# Designing a minibinder against a DUF6036 domain-containing protein

The target is a DUF6036 domain-containing protein from Pseudomonadota.

Target sequence: MNRGQLQHVILEVGRRFDLETFYIIGSAAIFAAVSDLAPGELTATRDVDVIPLNDDPTLIDRIDFVLGEASDFDDEYGYYVQGASSRTPSYAPRSWQRRCIPVRVETYIGLCMEPHDLALSKLGAGREKDLDFVRAAFDLAVIDRDELLGRVADIDCPQDMRDRIEERIRALAK

Starting binder: MSDEEAEEEFFRLAVELKRIMKELTDDSGERRDIKKRFYDLRRENPNDPEQAFKIIRDNLEYLRSLL

The predicted pose of the binder on its target:
Amino acid sequence: MNRGQLQHVILEVGRRFDLETFYIIGSAAIFAAVSDLAPGELTATRDVDVIPLNDDPTLIDRIDFVLGEASDFDDEYGYYVQGASSRTPSYAPRSWQRRCIPVRVETYIGLCMEPHDLALSKLGAGREKDLDFVRAAFDLAVIDRDELLGRVADIDCPQDMRDRIEERIRALAK
Amino acid sequence: MSDEEAEEEFFRLAVELKRIMKELTDDSGERRDIKKRFYDLRRENPNDPEQAFKIIRDNLEYLRSLL
Repeated sequence: MNRGQLQHVILEVGRRFDLETFYIIGSAAIFAAVSDLAPGELTATRDVDVIPLNDDPTLIDRIDFVLGEASDFDDEYGYYVQGASSRTPSYAPRSWQRRCIPVRVETYIGLCMEPHDLALSKLGAGREKDLDFVRAAFDLAVIDRDELLGRVADIDCPQDMRDRIEERIRALAK
Repeated sequence: MSDEEAEEEFFRLAVELKRIMKELTDDSGERRDIKKRFYDLRRENPNDPEQAFKIIRDNLEYLRSLL
């Protein structure tokens, strides 16, 4: 994906659901901070995770139905929207909402997860594809080792998981 | 049946399918394949939503029987 496709999703979510402002999380949020990327780990995503400000389960399900995986939208464009609740960003540091990067399209605003909070969420998940994403973000200097380490204490998880996240940061930042 | 009523019924069935799929399998590829068949049935019956509903309901009943 690219920034233009992120902007298209912001427009479609805003128009179809009459949502002026909403959060963007997951890999697609990176396009708020970077543009003109070559194809690779940072551009491999095909979904945009959207959290409406009103954490209404019916609205989340409707977003999935209209714009989601296997929908007519997905069939036409080759990317799709996934509705998510405010509790979905696992391992996101406290106050991640306040650090979001706004992307405006017409009157609509996608509040995109900041690259360090996004990276910490992926470091917590720890799948090979998540670590590949974080490695690519380090290679492009989109994230800083000391900034990541400073936010680990703000993650609501067991201490052994914080220790694993720090280990992963140090291994990938080398 | 109106287009609006058909859309609401498809939405209801899609929500039910999502719940069943989460209980049937943890594999994201299997979930995508099942979901795609659901949406293909809708696309294959654009002028007869009641026929699509019958087929989808029969498939949901079968999937529930696997639980």

All structures and binding effects described here are model predictions, not experimental findings.

## The two contact helices and the scaffold behind them

Q: In the starting binder, our first reference, E7 and F10 of helix 1 rest against target F65, and R32 of helix 2 forms salt bridges with target E69 and D74. What does E7V+F10I+R32Y do?

A: This mutant is predicted to be severely damaging, and the model cannot place it reliably on the target. Reshaping two neighbors of F65 while removing the salt bridges may be too much at once, but no single replacement can be blamed.

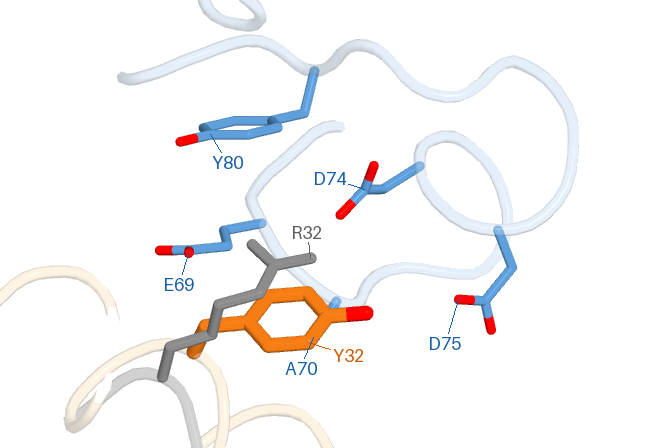
R32Y near target E69, A70, D74, D75 and Y80, with the old side chain in gray, the new one in orange and target residues in blue. The close-ups each come from a single predicted structure, whose polar contacts are dashed; a bond that most other predictions lack is treated as absent in the text.

Q: Binder P46, in a loop, and L60, in helix 3, have no lasting contact with the target. How does P46A+L60I fare?

A: The pair is predicted to be advantageous and becomes the reference. Neither new residue reaches the target, but binder F38 now meets target F65, while binder R43 loses its hydrogen bonds to the backbone of target A70 and S71. A small shift in how the helices sit could explain the gain.

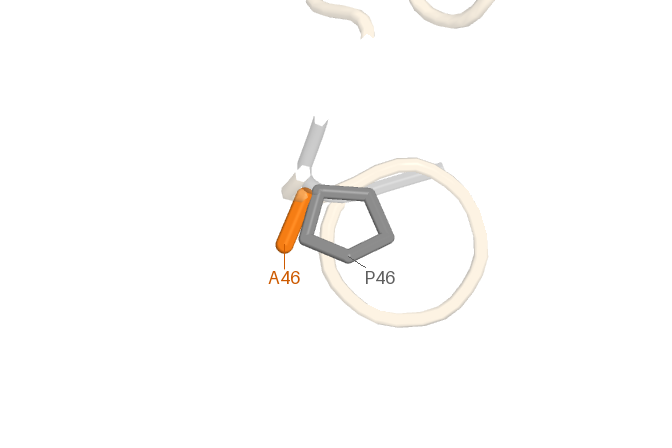
P46A, with no target residue near enough to be drawn.

Q: Binder E7 lies against target F65, and binder K36 only grazes target A70. What follows from E7M+K36L?

A: Heavy damage is predicted, with no dependable binding mode, so the reference stays. Both replacements trade a charge for a hydrophobic side chain, but the modest contacts of the old residues do not explain so large a loss.

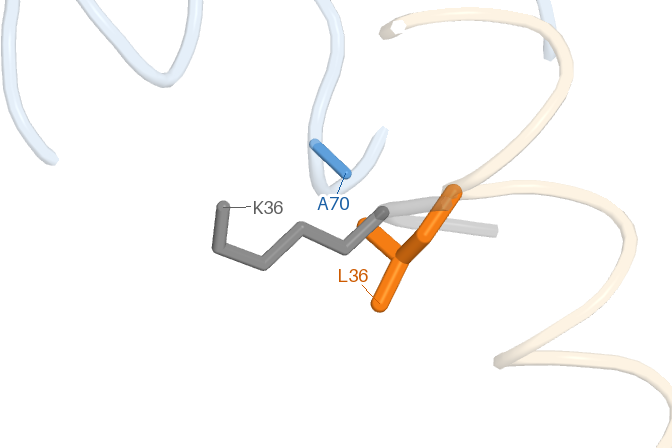
K36L beside target A70.

Q: Binder Y39 hydrogen-bonds to the backbone of target F65 and lies across F65, A70 and S71. Binder R43 forms a salt bridge with target D72. What about Y39A+R43Q?

A: It is predicted to be very damaging and is dropped. A39 merely brushes A70, and Q43 makes no lasting contact. Binder F38 also leaves F65, and a salt bridge from binder R42 to D72 disappears. Losing both the ring and the charge probably loosens this end of helix 2.

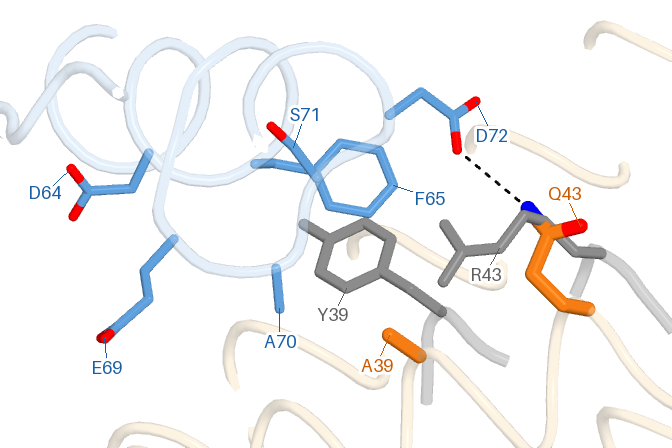
Y39A+R43Q with target F65, A70, S71 and D72 among the surrounding residues.

Q: Binder F11 covers target T58, D61, R62 and F65, while binder R32 leans on target E69. How does F11I+R32K compare with the reference?

A: The prediction is that it is strongly damaging, leaving no trustworthy pose, and it is not kept. Isoleucine probably cannot cover the surface that a flat phenyl ring does, although the shorter lysine could also contribute.

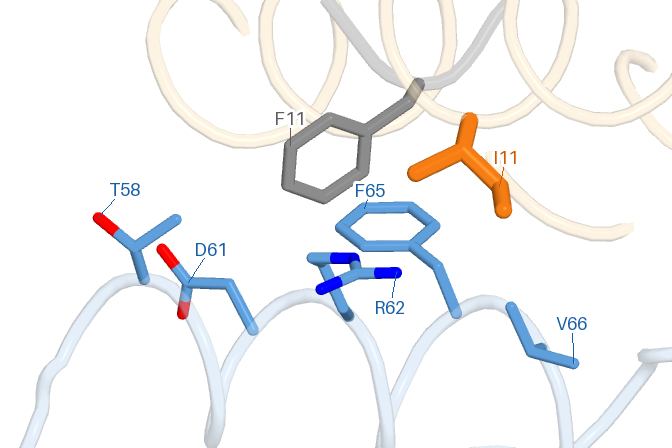
F11I facing target T58, D61, R62, F65 and V66.

Q: Binder V15 touches target D61, and binder K35 makes a salt bridge with target E69. What happens with V15W+K35F?

A: Again the mutant is predicted to be highly damaging, and its position on the target is uncertain. The reference stands. Large aromatic groups may be poor partners for these two carboxylates, and phenylalanine cannot supply the lysine's charge.

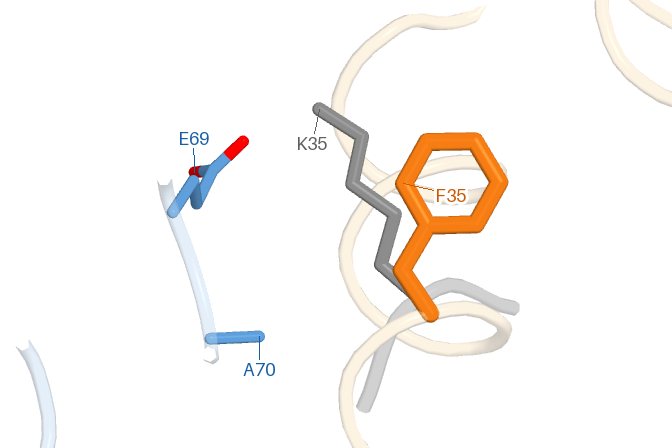
K35F near target E69 and A70, with the mutant laid onto the earlier design's pose.

## Around target F65, D61 and E69

Q: Binder F10 contacts target F65, whereas binder E16 and F53 make no sustained target contact. What is the effect of F10T+E16Q+F53I?

A: This combination is predicted to be advantageous and is carried forward as the reference. T10 still touches F65, so that contact does not require a ring. Q16 and I53 remain off the target. Binder R42 loses its salt bridge with target D72, and binder R32 comes near the like charge of target R46. These contacts do not account for the gain, which may come from altered packing within the binder.

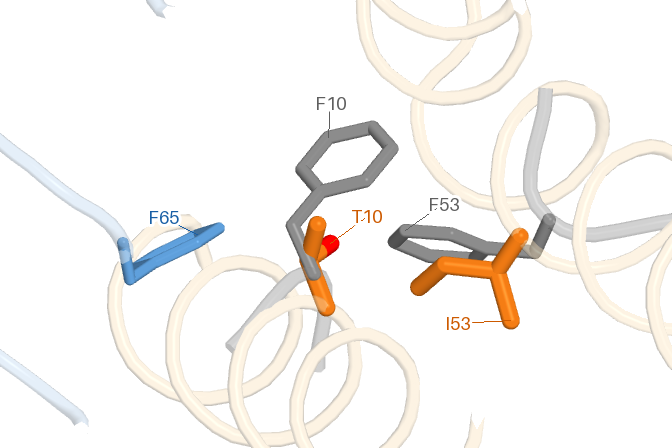
F10T+F53I, shown with target F65.

Q: Binder T10 now sits against target F65, and binder V15 against target D61. Where does T10V+V15Y lead?

A: It is predicted to be badly damaging, yields no reliable complex and is discarded. Valine is close to threonine in shape, which casts more suspicion on the bulky tyrosine, especially after the mutant with W15. Still, the loss of the threonine hydroxyl could matter too.

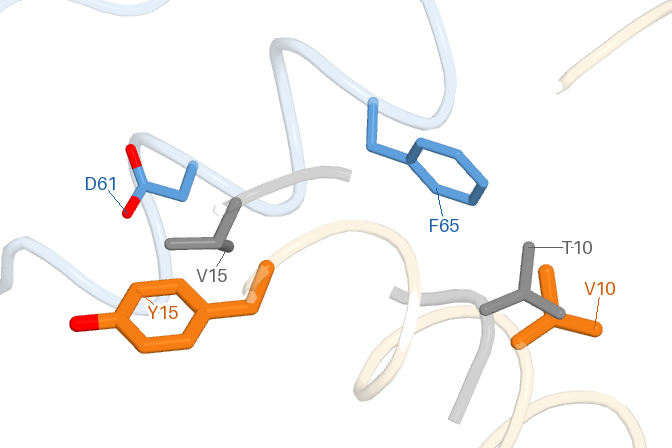
T10V+V15Y beside target D61 and F65.

Q: Binder A14 touches target F65. Binder R32 rests on target E69, close to the positively charged target R46. What comes of A14S+R32Y?

A: An advantageous effect is predicted, and this mutant is the new reference. S14 keeps the contact with F65, and Y32 lies against both E69 and A70. A neutral ring plausibly covers that loop while avoiding repulsion from R46, though the serine may share the credit. R32Y was also in the first mutant, so its companions or the background probably decided that earlier result.

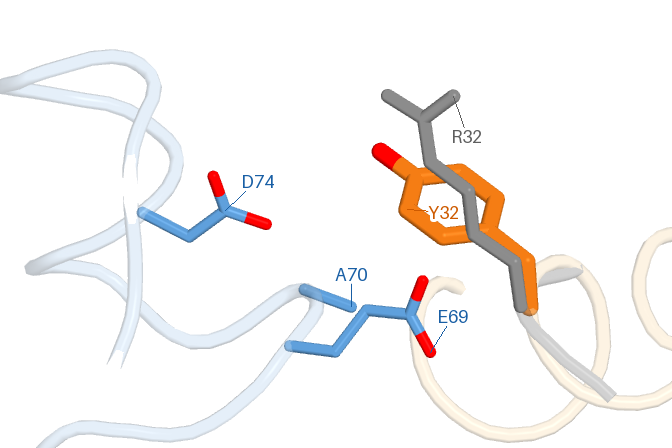
R32Y next to target E69, A70 and D74.

Q: Binder E7 borders target F65, and binder V15 borders target D61. How does E7A+V15T turn out?

A: The pair is predicted to be seriously damaging and is set aside. Neither new residue holds a contact with the target, and a regained salt bridge between binder R42 and target D72 does not compensate. Alanine is probably too short to reach F65, and threonine may lack the snug nonpolar fit of valine.

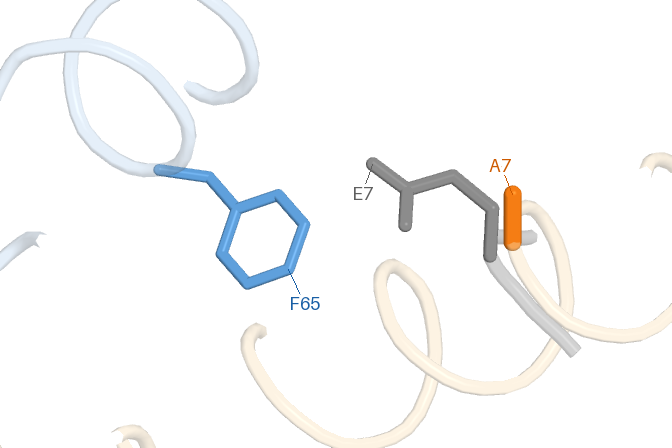
E7A near target F65.

Q: Binder E8 forms a salt bridge with target R62, and binder Y32 covers target E69 and A70. What does the model make of E8Q+Y32W?

A: It is predicted to be extremely damaging, so the reference holds. The binder adopts a different pose, with Q8 away from the target and W32 against D61, R62 and F65, the patch that binder F11 covered. The salt bridge may have helped fix the orientation, or the larger ring may favor the other site.

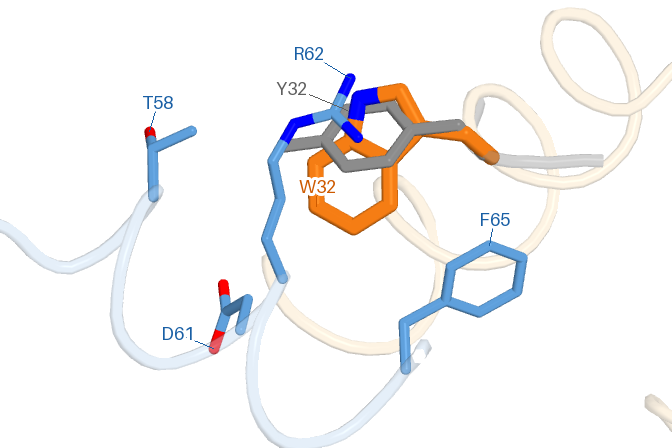
Y32W with target T58, D61, R62 and F65, the old binder laid onto the new pose.

## The target surface from T58 to D72

Q: Binder Y32 lies on target E69 and A70. Binder Y39 spans target F65, A70 and S71 and hydrogen-bonds to the F65 backbone. How about Y32F+Y39M?

A: The model predicts a markedly damaging effect, and the mutant is not retained. F32 keeps the contacts of the tyrosine, but M39 loses the hydrogen bond and the contact with S71. Binder E7 and F38 also come away from F65. This points to position 39 as the likelier cause.

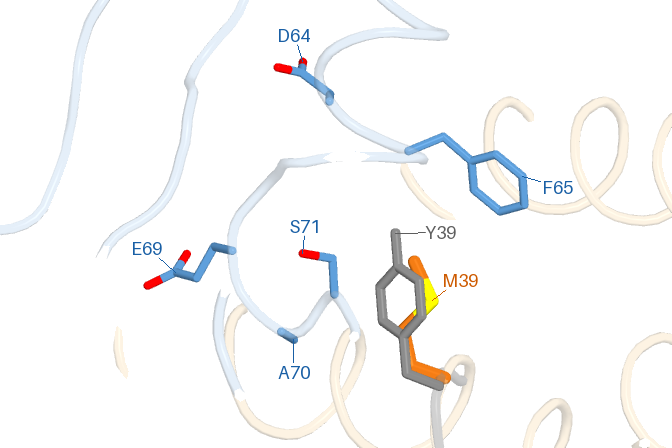
Y39M among target D64, F65, E69, A70 and S71.

Q: Binder Y39 has those same contacts, and binder R42 just skims target F65. What results from Y39F+R42W?

A: This one is predicted to be damaging, though less so than the previous mutant, and the reference is unchanged. F39 still spans F65, A70 and S71 but has no hydroxyl for the hydrogen bond. W42 finds no lasting contact, and binder E7 leaves F65. The ring seems to preserve part of the tyrosine's contribution, with the hydroxyl probably adding the rest.

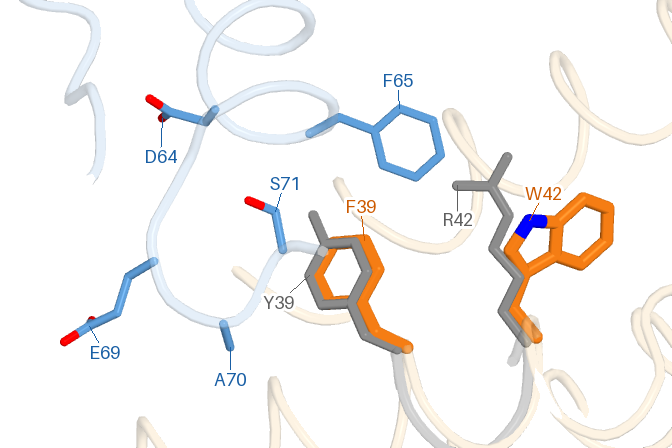
Y39F+R42W near target D64, F65, E69, A70 and S71.

Q: Binder E7, F38 and Y39 all touch target F65, and Y39 also bonds to its backbone. What is the outcome of E7D+F38Q+Y39W?

A: The mutant is predicted to be deeply damaging and goes no further. The shorter D7 hardly reaches F65, and Q38 loses it. W39 extends its contacts to target D72 but lacks the hydrogen bond. The wider ring apparently cannot make up for a weakened enclosure of F65.

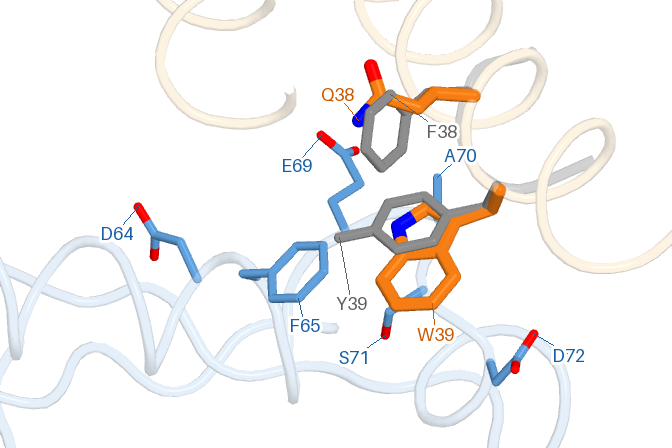
F38Q+Y39W with target F65, A70, S71 and D72 among the nearby residues.

Q: Binder Y32 rests against target E69 and A70, and binder R42 has a glancing contact with target F65. How does Y32R+R42E fare?

A: A large damaging effect is predicted, and the reference stays. R32 forms salt bridges with target E69 and D74 but gives up A70. E42 makes no lasting contact, and binder E7 loses F65. Covering the loop may be worth more than these salt bridges, or E42 may be repelled by acidic target residues such as D72.

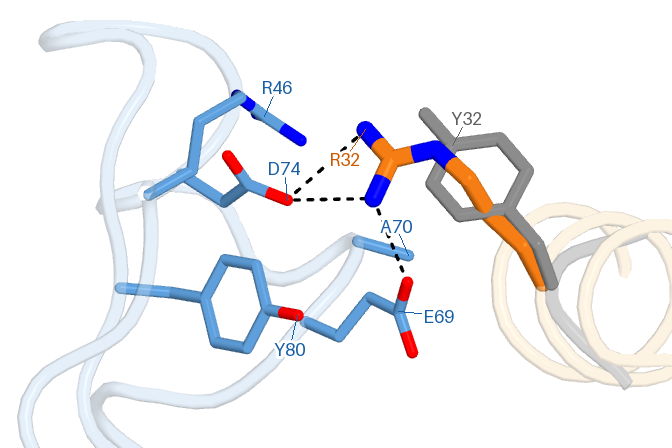
Y32R near target R46, E69, A70, D74 and Y80.

Q: Binder E7 touches target F65, binder F11 covers target T58, D61, R62 and F65, and binder Y32 lies on target E69 and A70. What does E7L+F11V+Y32H do?

A: It is predicted to be severely damaging and is not adopted. L7 keeps F65, and H32 keeps its neighbors while adding a hydrogen bond to E69. Binder R42 meets F65, and binder R43 gains a salt bridge with target D75. V11, however, no longer reaches T58. As with I11, losing the phenyl ring is a plausible cause, although it is not isolated.

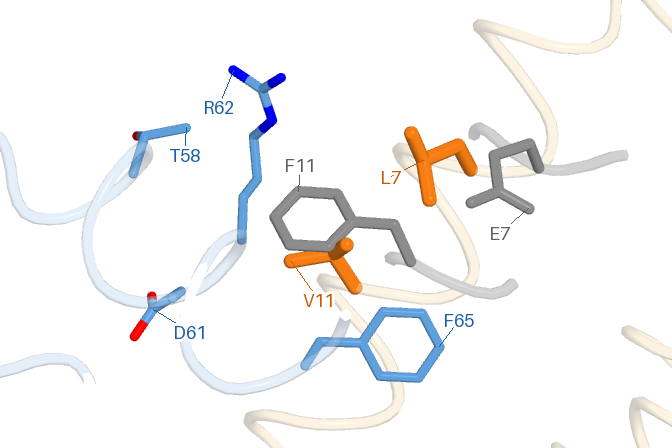
E7L+F11V facing target T58, D61, R62 and F65.

## The interface as a whole

The best design is the reference reached with A14S+R32Y, and it carries F10T+A14S+E16Q+R32Y+P46A+F53I+L60I. It is predicted to be greatly advantageous relative to the starting binder, and its interface is modelled with confidence.

Final binder: MSDEEAEEETFRLSVQLKRIMKELTDDSGERYDIKKRFYDLRRENANDPEQAIKIIRDNIEYLRSLL

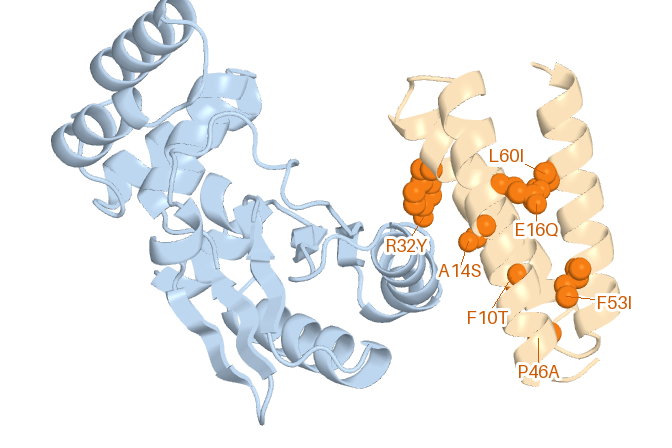
The final complex, with the target in pale blue, the binder in pale orange and side chains that differ from the start as orange spheres.

Every mutant combines replacements, so the preferences at single positions are inferences. The predictions favor a binder that surrounds target F65 with E7, T10, F11, S14, F38 and Y39. Position 11 appears to need a broad ring that reaches T58, while small polar side chains fit at 10 and 14. Tyrosine is preferred at 39, where it combines packing with a backbone hydrogen bond, and at 32, where it covers target E69 and A70. A compact valine suits position 15, beside target D61.

Around this center, the favored design pairs opposite charges: binder E8 with target R62, K18 with D61 and D64, K35 with E69, and R43 with D72. The predictions argue against shrinking F11, replacing Y39 or E7, putting a large aromatic at 15, or removing the charges at 8, 35 and 43. They also favor exploring positions away from the target, since replacements there feature in two of the advantageous mutants, while extra salt bridges are no guarantee of better predicted binding.